The target was a GFA family protein from Alphaproteobacteria.

Target sequence: MADHEIAHHGSCLCGAIGFIAAGAPNWVGICHCSTCRRATGGVLMAAAGFSRARVKFSGAPARSYRSSSEVQRKFCGMCGSSLSYENERWPDDIHLMVANFARADLLRPQFHIFAGERLPWLEIVDGLPHYRGTPSEGVLES

Starting minibinder sequence: DSKAYQKALKKAKTPDAVISLFLDVIVEYGIPDEEEVLKSFRLFQKYLRAKKAGKIDKAKKALKKFRKRLKKLIKKLD

Folding the sequences together gives this model.
Amino acid sequence: MADHEIAHHGSCLCGAIGFIAAGAPNWVGICHCSTCRRATGGVLMAAAGFSRARVKFSGAPARSYRSSSEVQRKFCGMCGSSLSYENERWPDDIHLMVANFARADLLRPQFHIFAGERLPWLEIVDGLPHYRGTPSEGVLES
Amino acid sequence: DSKAYQKALKKAKTPDAVISLFLDVIVEYGIPDEEEVLKSFRLFQKYLRAKKAGKIDKAKKALKKFRKRLKKLIKKLD
Repeated sequence: MADHEIAHHGSCLCGAIGFIAAGAPNWVGICHCSTCRRATGGVLMAAAGFSRARVKFSGAPARSYRSSSEVQRKFCGMCGSSLSYENERWPDDIHLMVANFARADLLRPQFHIFAGERLPWLEIVDGLPHYRGTPSEGVLES
Repeated sequence: DSKAYQKALKKAKTPDAVISLFLDVIVEYGIPDEEEVLKSFRLFQKYLRAKKAGKIDKAKKALKKFRKRLKKLIKKLD
């Protein structure tokens, strides 16, 4: 329904940190890079991109890990859930982990990035573009 | 409080400032009337769609209505 596309909410595993996101995400994508896998403990990382002004966290304050000079990754200090990827190169953007949304099933990915780093035993056939790195680096052959 | 949010709304000149303020109110006070809050989110989504489509007049109209609803919400906090 249109209502679930206009307001999104979610939380960390323990519920100490919640969030609300206004409007449809700018994009939904899947990253296969090793850094995102290590940061989340997953074999891939699905994220939804929003303008920062459209997102508000509530509850306990998130902890932050600076994984590079430009990147902060926020997580719950109580339960460890990864919450956001925030890159200073795009200060008005925030990437929220799809897995934390109450209706994650409604946030359909539109592309894959860093598919050149995809774990070789993970086979995904979904008809989406699978970029070797970023979109400028081209699509992997299906 | 209501006075602080009323002042913040007067200073909120951009769409980003207005939506951020709305979310601040929702987070602090919850969803006092679910249907009214949903109407506000629908107006903001209408703004986003109009902006993406380059329909400037529709975008301005939707944002103006959204701002008006936020003003009413803030006054109800008293």

All structures here were modeled, and every effect on binding is a computed estimate that has not been tested experimentally.

## Mutant 1: p.Ile19Phe

Ile19, on the binder's second helix, rested against the target's Ala22, Ala53 and Arg54. With phenylalanine in its place, the mutant was predicted to bind much worse than the starting design. No reliable binding arrangement emerged, perhaps because an aromatic ring was the wrong shape for this spot.

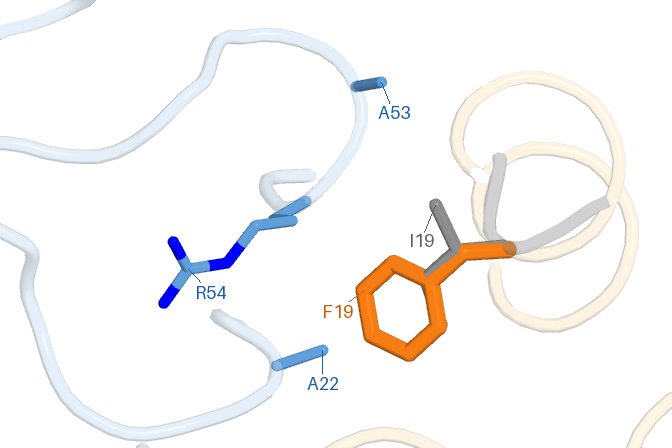
The p.Ile19Phe mutant laid onto the earlier pose, with the old side chain gray, the new one orange, and target Ala22, Ala53 and Arg54 blue. Here and below, any dashes link polar atoms that lie close in one sampled model; only those that persist from model to model count as bonds in the text.

## Mutant 2: p.Phe41Tyr

On the third helix, binder Phe41 touched target Ile6, Ala7 and Ala22. Tyrosine added only a hydroxyl, yet was predicted to be strongly deleterious. The binder's placement became uncertain, possibly reflecting the cost of burying a polar group among nonpolar side chains.

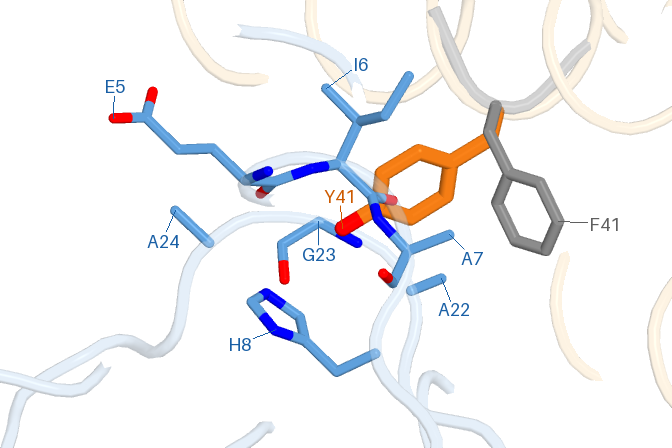
The p.Phe41Tyr mutant laid onto the earlier pose, near target Ile6, Ala7 and Ala22.

## Mutant 3: p.Pro32Leu

Pro32 lay in a binder loop and had no lasting contact with the target. Leucine was predicted to be beneficial, and this mutant became the best design so far. The new residue also lacked a steady partner, and binder Val27 lost touch with target Ser58, so the contacts did not explain the gain.

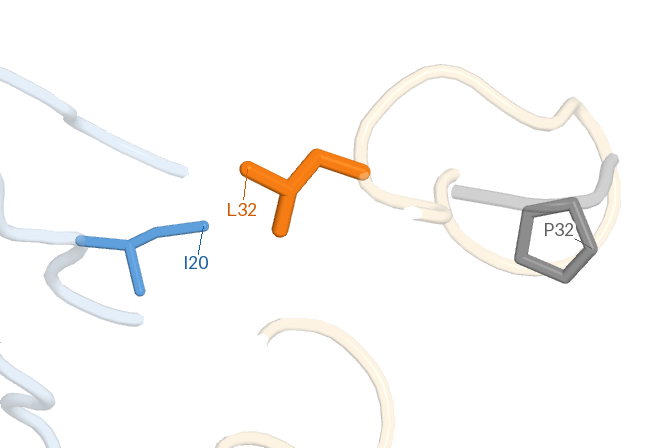
The p.Pro32Leu change near target Ile20, with the old binder laid onto the new pose.

## Mutant 4: p.Leu23Arg

Binder Leu23, on the second helix, lay against target Arg54, Val55 and Lys56. The arginine mutant was predicted to bind much worse than the best design so far and could not be placed reliably. A long, positive side chain probably fitted poorly into leucine's space between two basic residues.

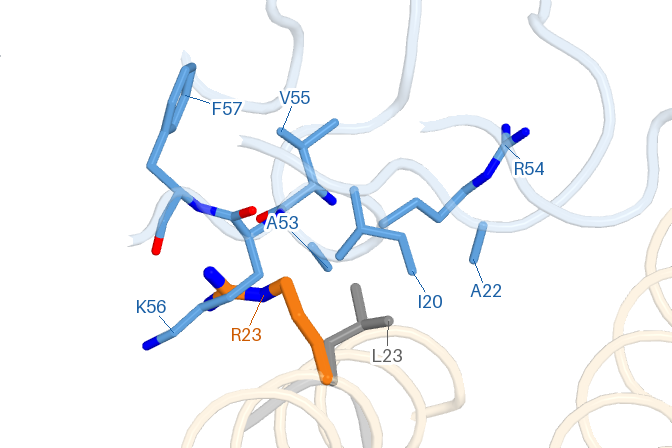
The p.Leu23Arg mutant laid onto the earlier pose, near target Arg54, Val55 and Lys56.

## Mutant 5: p.Ile19Thr

Binder Ile19 now touched target Ala22 and Ala53. Exchanging it for threonine was predicted to be strongly deleterious, and no convincing complex resulted. Threonine is branched like isoleucine but smaller and polar, so it may have covered the two alanines poorly.

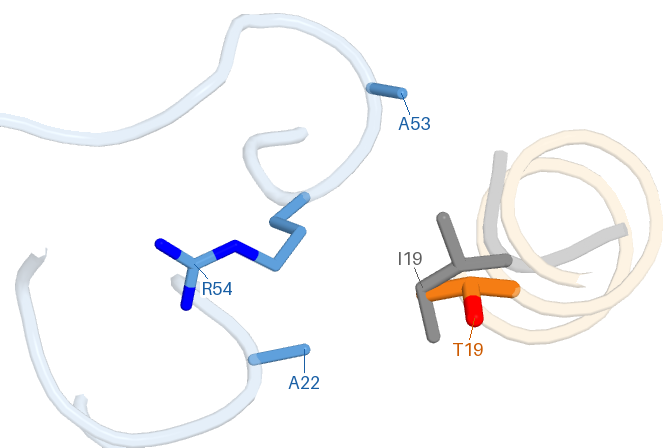
The p.Ile19Thr change beside target Ala22, Ala53 and Arg54.

## Mutant 6: p.Leu38Met

Leu38, on the binder's third helix, only grazed target Ile6. The methionine mutant was predicted to bind better, and the change joined p.Pro32Leu in the best design so far.

Met38 settled against target Asp3 and Ala7, while binder Ile26 and Val27 gained contact with target Ile20. Methionine's longer, flexible chain probably reached surface that leucine could not.

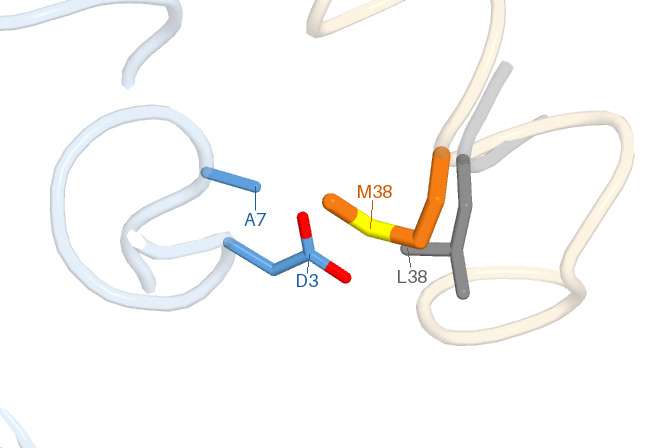
The p.Leu38Met change beside target Asp3 and Ala7.

## Mutant 7: p.Arg42Ile

One helical turn along, binder Arg42 formed a salt bridge with target Asp3 and leaned on target Ile6. Isoleucine here was predicted to be deleterious. It kept the Ile6 contact but gave up the salt bridge, a likely cause of the decline. The contacts with target Ala7 and Ile20 gained in the previous mutant also disappeared.

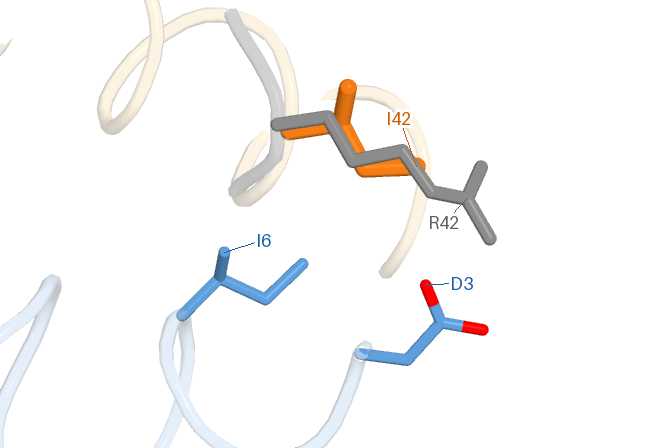
The p.Arg42Ile change beside target Asp3 and Ile6.

## Mutant 8: p.Asp24Asn

Asp24, on the binder's second helix, made a salt bridge with target Lys56. With asparagine, its uncharged counterpart, the mutant was predicted to bind much worse. A hydrogen bond replaced the bridge, the binder shifted, and its Ile26, Val27 and Leu32 came away from target Ile20. The charge pair seemed to help hold the helix in position.

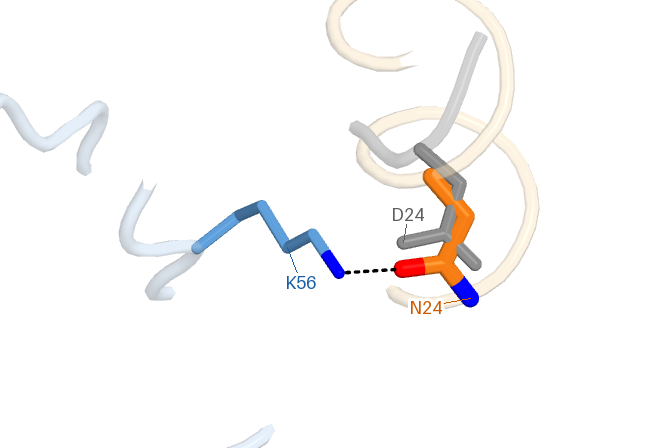
The p.Asp24Asn change beside target Lys56.

## Mutant 9: p.Ile19Thr with Met38 present

Binder Ile19, still touching target Ala22 and Ala53, was again replaced by threonine. The change was once more predicted to be strongly deleterious. This time Thr19 met target Arg54 instead of the alanines, and binder Leu32 lost target Ile20. Together with the phenylalanine result, this suggested a need for a medium-sized aliphatic side chain.

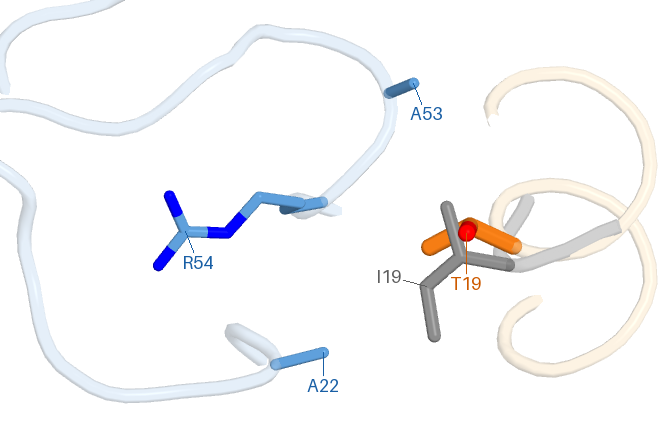
The p.Ile19Thr change with target Ala22, Ala53 and Arg54.

## Mutant 10: p.Gln45Val

From the third helix, binder Gln45 touched target Met1 and Ile6 and hydrogen-bonded to the backbone of target Ala24. The valine mutant was predicted to bind much worse.

Val45 kept both packing partners but had no polar group for the hydrogen bond, probably the key loss. Contacts also rearranged elsewhere: binder Val27, for example, traded target Ile20 for Ser58, and binder Met38 left target Ala7.

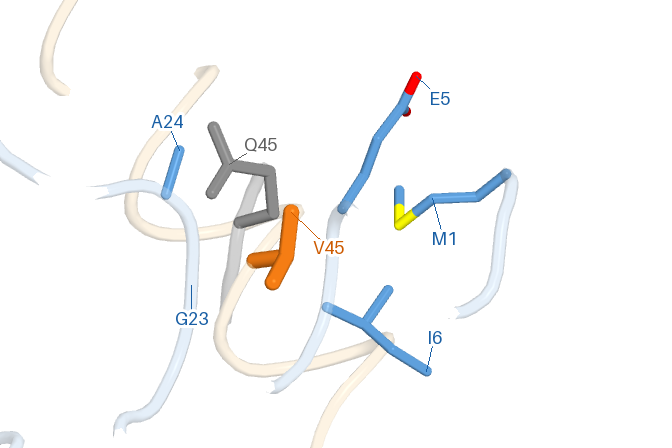
The p.Gln45Val change near target Met1, Ile6 and Ala24.

## Mutant 11: p.Met38Glu

Binder Met38, lying against target Asp3 and Ala7, became glutamate. This was predicted to be deleterious. Glu38 merely brushed target Ile6, and target Ile20 lost binder Ile26, Val27 and Leu32 while gaining Phe41. A carboxylate was probably repelled by Asp3 and less suited than methionine to packing against alanine.

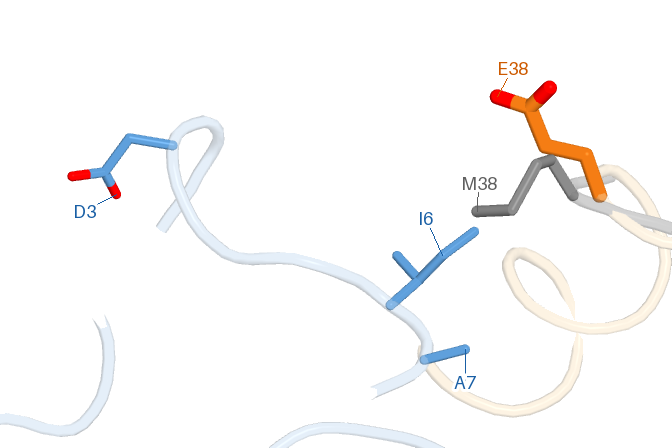
The p.Met38Glu change near target Asp3, Ile6 and Ala7.

## Mutant 12: p.Leu23Phe

Binder Leu23 now nestled among target Ala22, Arg54, Val55 and Lys56. With phenylalanine there, the mutant was predicted to bind much worse, and its position on the target was unresolved. Since both an aromatic and a charged replacement fared badly, leucine's size and shape seemed to matter beyond its hydrophobicity.

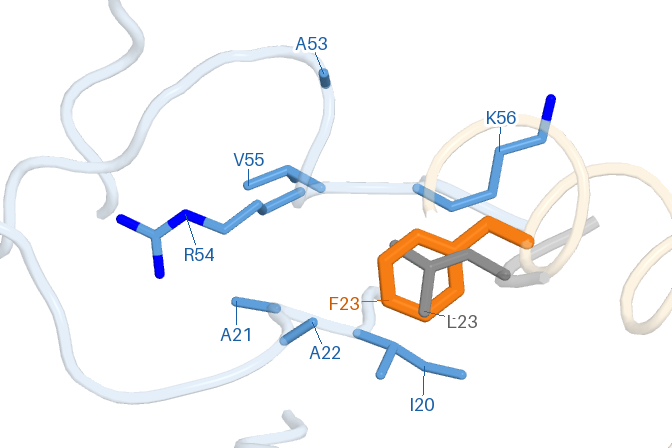
The p.Leu23Phe change among target Ala22, Arg54, Val55 and Lys56.

## Mutant 13: p.Asp24Leu

Leucine replaced binder Asp24, the salt-bridge partner of target Lys56. The change was predicted to be strongly deleterious. Leu24 hardly reached the lysine, and binder Ile26 and Val27 lost target Ile20. New contacts from binder Ile19 to target Arg54 and binder Phe41 to target Ile20 apparently could not compensate. As with asparagine, the missing negative charge was the likely cause.

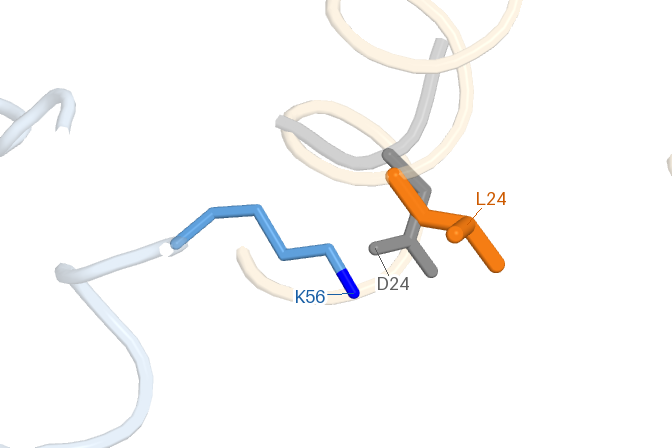
The p.Asp24Leu change beside target Lys56.

## Mutant 14: p.Val27Met

Val27, on the binder's second helix, touched target Ile20 and Lys56. Methionine was predicted to be neutral and was not carried forward. It kept both partners and added target Phe57 and Ser58, while binder Ser20 gained a hydrogen bond to target Lys56. The cost of ordering a flexible side chain may have offset the extra contacts.

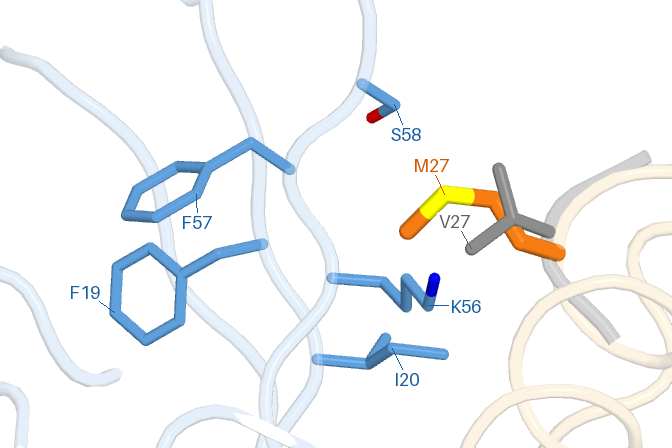
The p.Val27Met change near target Ile20, Lys56, Phe57 and Ser58.

## Mutant 15: p.Val27Lys

The same binder valine, against target Ile20 and Lys56, next became lysine. This mutant was predicted to bind much worse and yielded no dependable complex. Because the similarly long methionine was tolerated, the likelier problem was a positive charge beside Lys56 and the nonpolar Ile20.

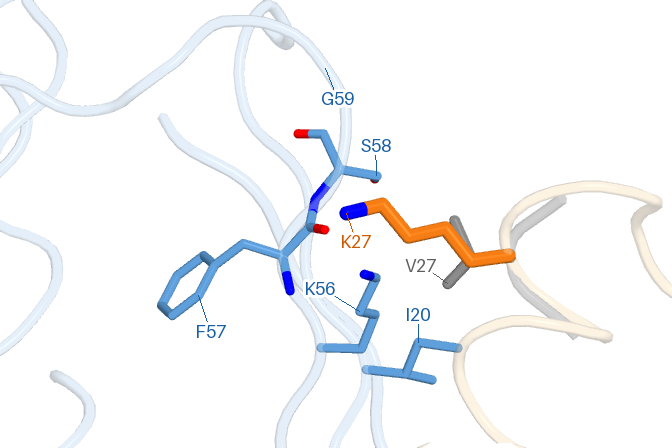
The p.Val27Lys mutant laid onto the earlier pose, near target Ile20, Lys56 and Ser58.

## Mutant 16: p.Lys71Leu

Lys71, on the binder's fourth helix, had no consistent target partner. Leucine was predicted to be neutral and was not kept. Leu71 stayed clear of the target too, which probably explained the outcome, although binder Leu32 lost its contact with target Ile20.

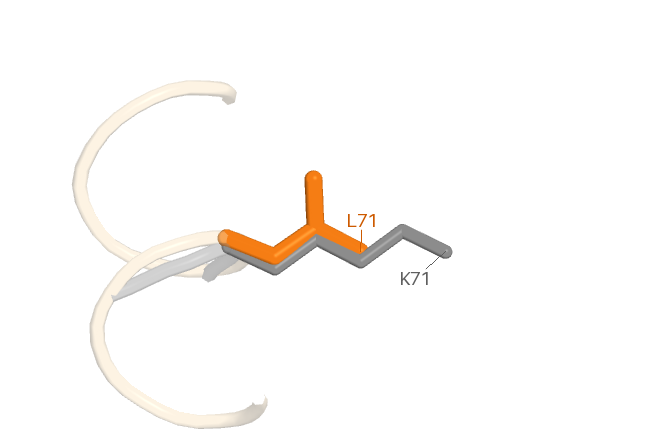
The p.Lys71Leu change, with no target residue close enough to draw.

## Mutant 17: p.Leu48Tyr

Binder Leu48, on the third helix, rested on target Arg54. Tyrosine was predicted to be strongly deleterious. It kept that contact and added a hydrogen bond to target Asn26, but binder Ile26 and Val27 lost target Ile20, and binder Met38 lost target Ala7. Accommodating the ring may have disturbed packing across the interface.

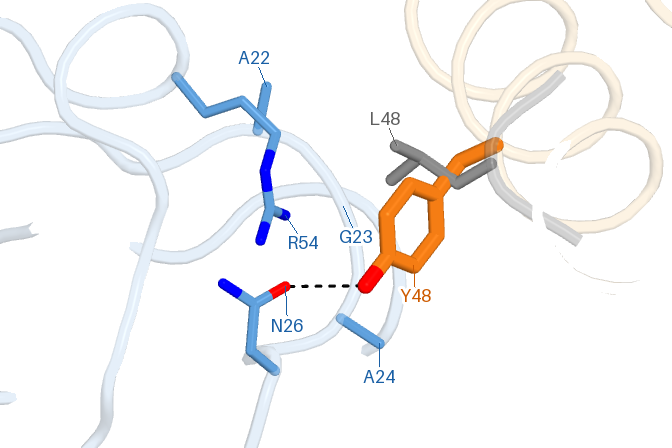
The p.Leu48Tyr change near target Asn26 and Arg54.

## Mutant 18: p.Arg42Lys

Binder Arg42, paired with target Asp3 and touching target Ile6, became lysine, which preserved the charge. The mutant was predicted to bind worse. Like isoleucine, lysine kept Ile6 but made no salt bridge, and some contacts with target Met1 and Ile20 were lost elsewhere. Arginine's reach and broad guanidinium group were probably needed to engage Asp3.

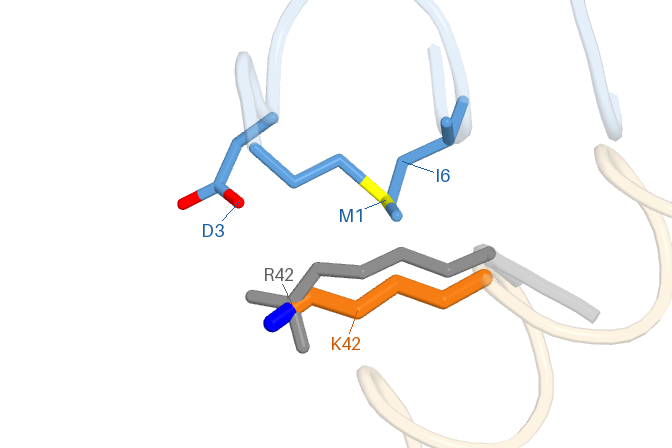
The p.Arg42Lys change near target Met1, Asp3 and Ile6.

## Mutant 19: p.Arg49Asp

Arg49, on the binder's third helix, made no stable contact with the target. Reversing its charge with aspartate was predicted to be beneficial, and the change was kept. Asp49 had no steady partner either, so the contacts offered no explanation, though longer-range electrostatics may have contributed.

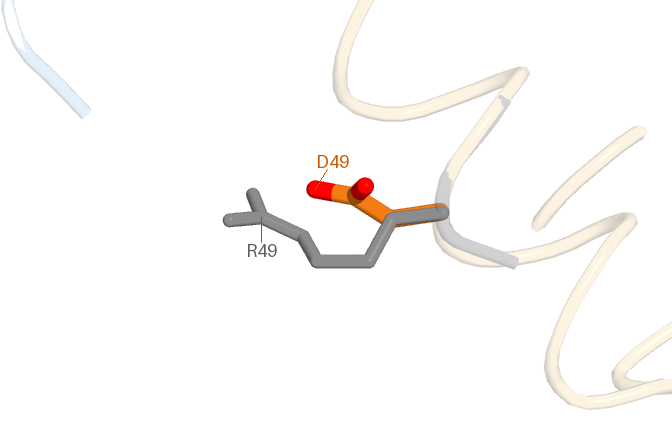
The p.Arg49Asp change, with no target residue near enough to show.

## The final design

The best design overall carried p.Pro32Leu, p.Leu38Met and p.Arg49Asp. It was predicted to bind much better than the starting design, and its interface was modeled with confidence.

Final sequence: DSKAYQKALKKAKTPDAVISLFLDVIVEYGILDEEEVMKSFRLFQKYLDAKKAGKIDKAKKALKKFRKRLKKLIKKLD

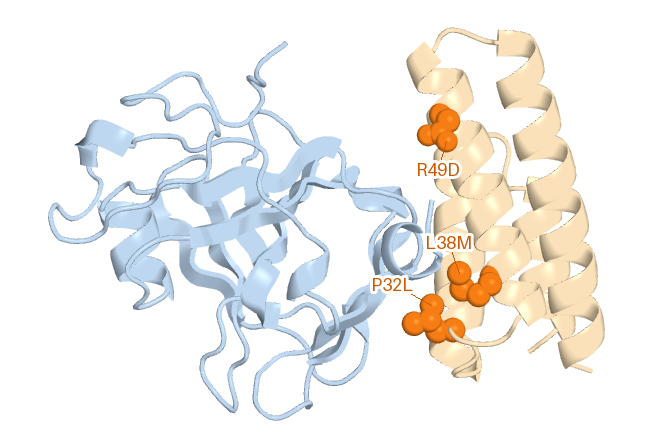
The final complex, with the target pale blue, the binder pale orange and the side chains that differ from the start as orange spheres.

## What this target wants from a binder

The predictions favored a closely fitted hydrophobic core from the binder's second and third helices: Ile19 against target Ala22 and Ala53, Leu23 against target Ile20, Ala22 and Arg54 through Lys56, and Phe41 against target Ile6, Ala7 and Ala22. Binder Ile26 and Phe44 added packing but were never varied. At the edges, the models preferred methionine at binder position 38 and accepted valine or methionine at 27.

Around that core, they favored specific polar partners: binder Asp24 for target Lys56, binder Arg42 for target Asp3, and binder Gln45 for the backbone of target Ala24. Binder Leu32 and Asp49 were favored for less clear reasons, although Leu32 touched target His9 in the final model.

The predictions argued against aromatic rings at binder positions 19 and 23, tyrosine at 41 or 48, threonine at 19, positive charge at 23 or 27, and negative charge at 38. Even conservative replacements in the salt bridges were predicted to weaken binding, and extra contacts alone did not ensure a predicted gain.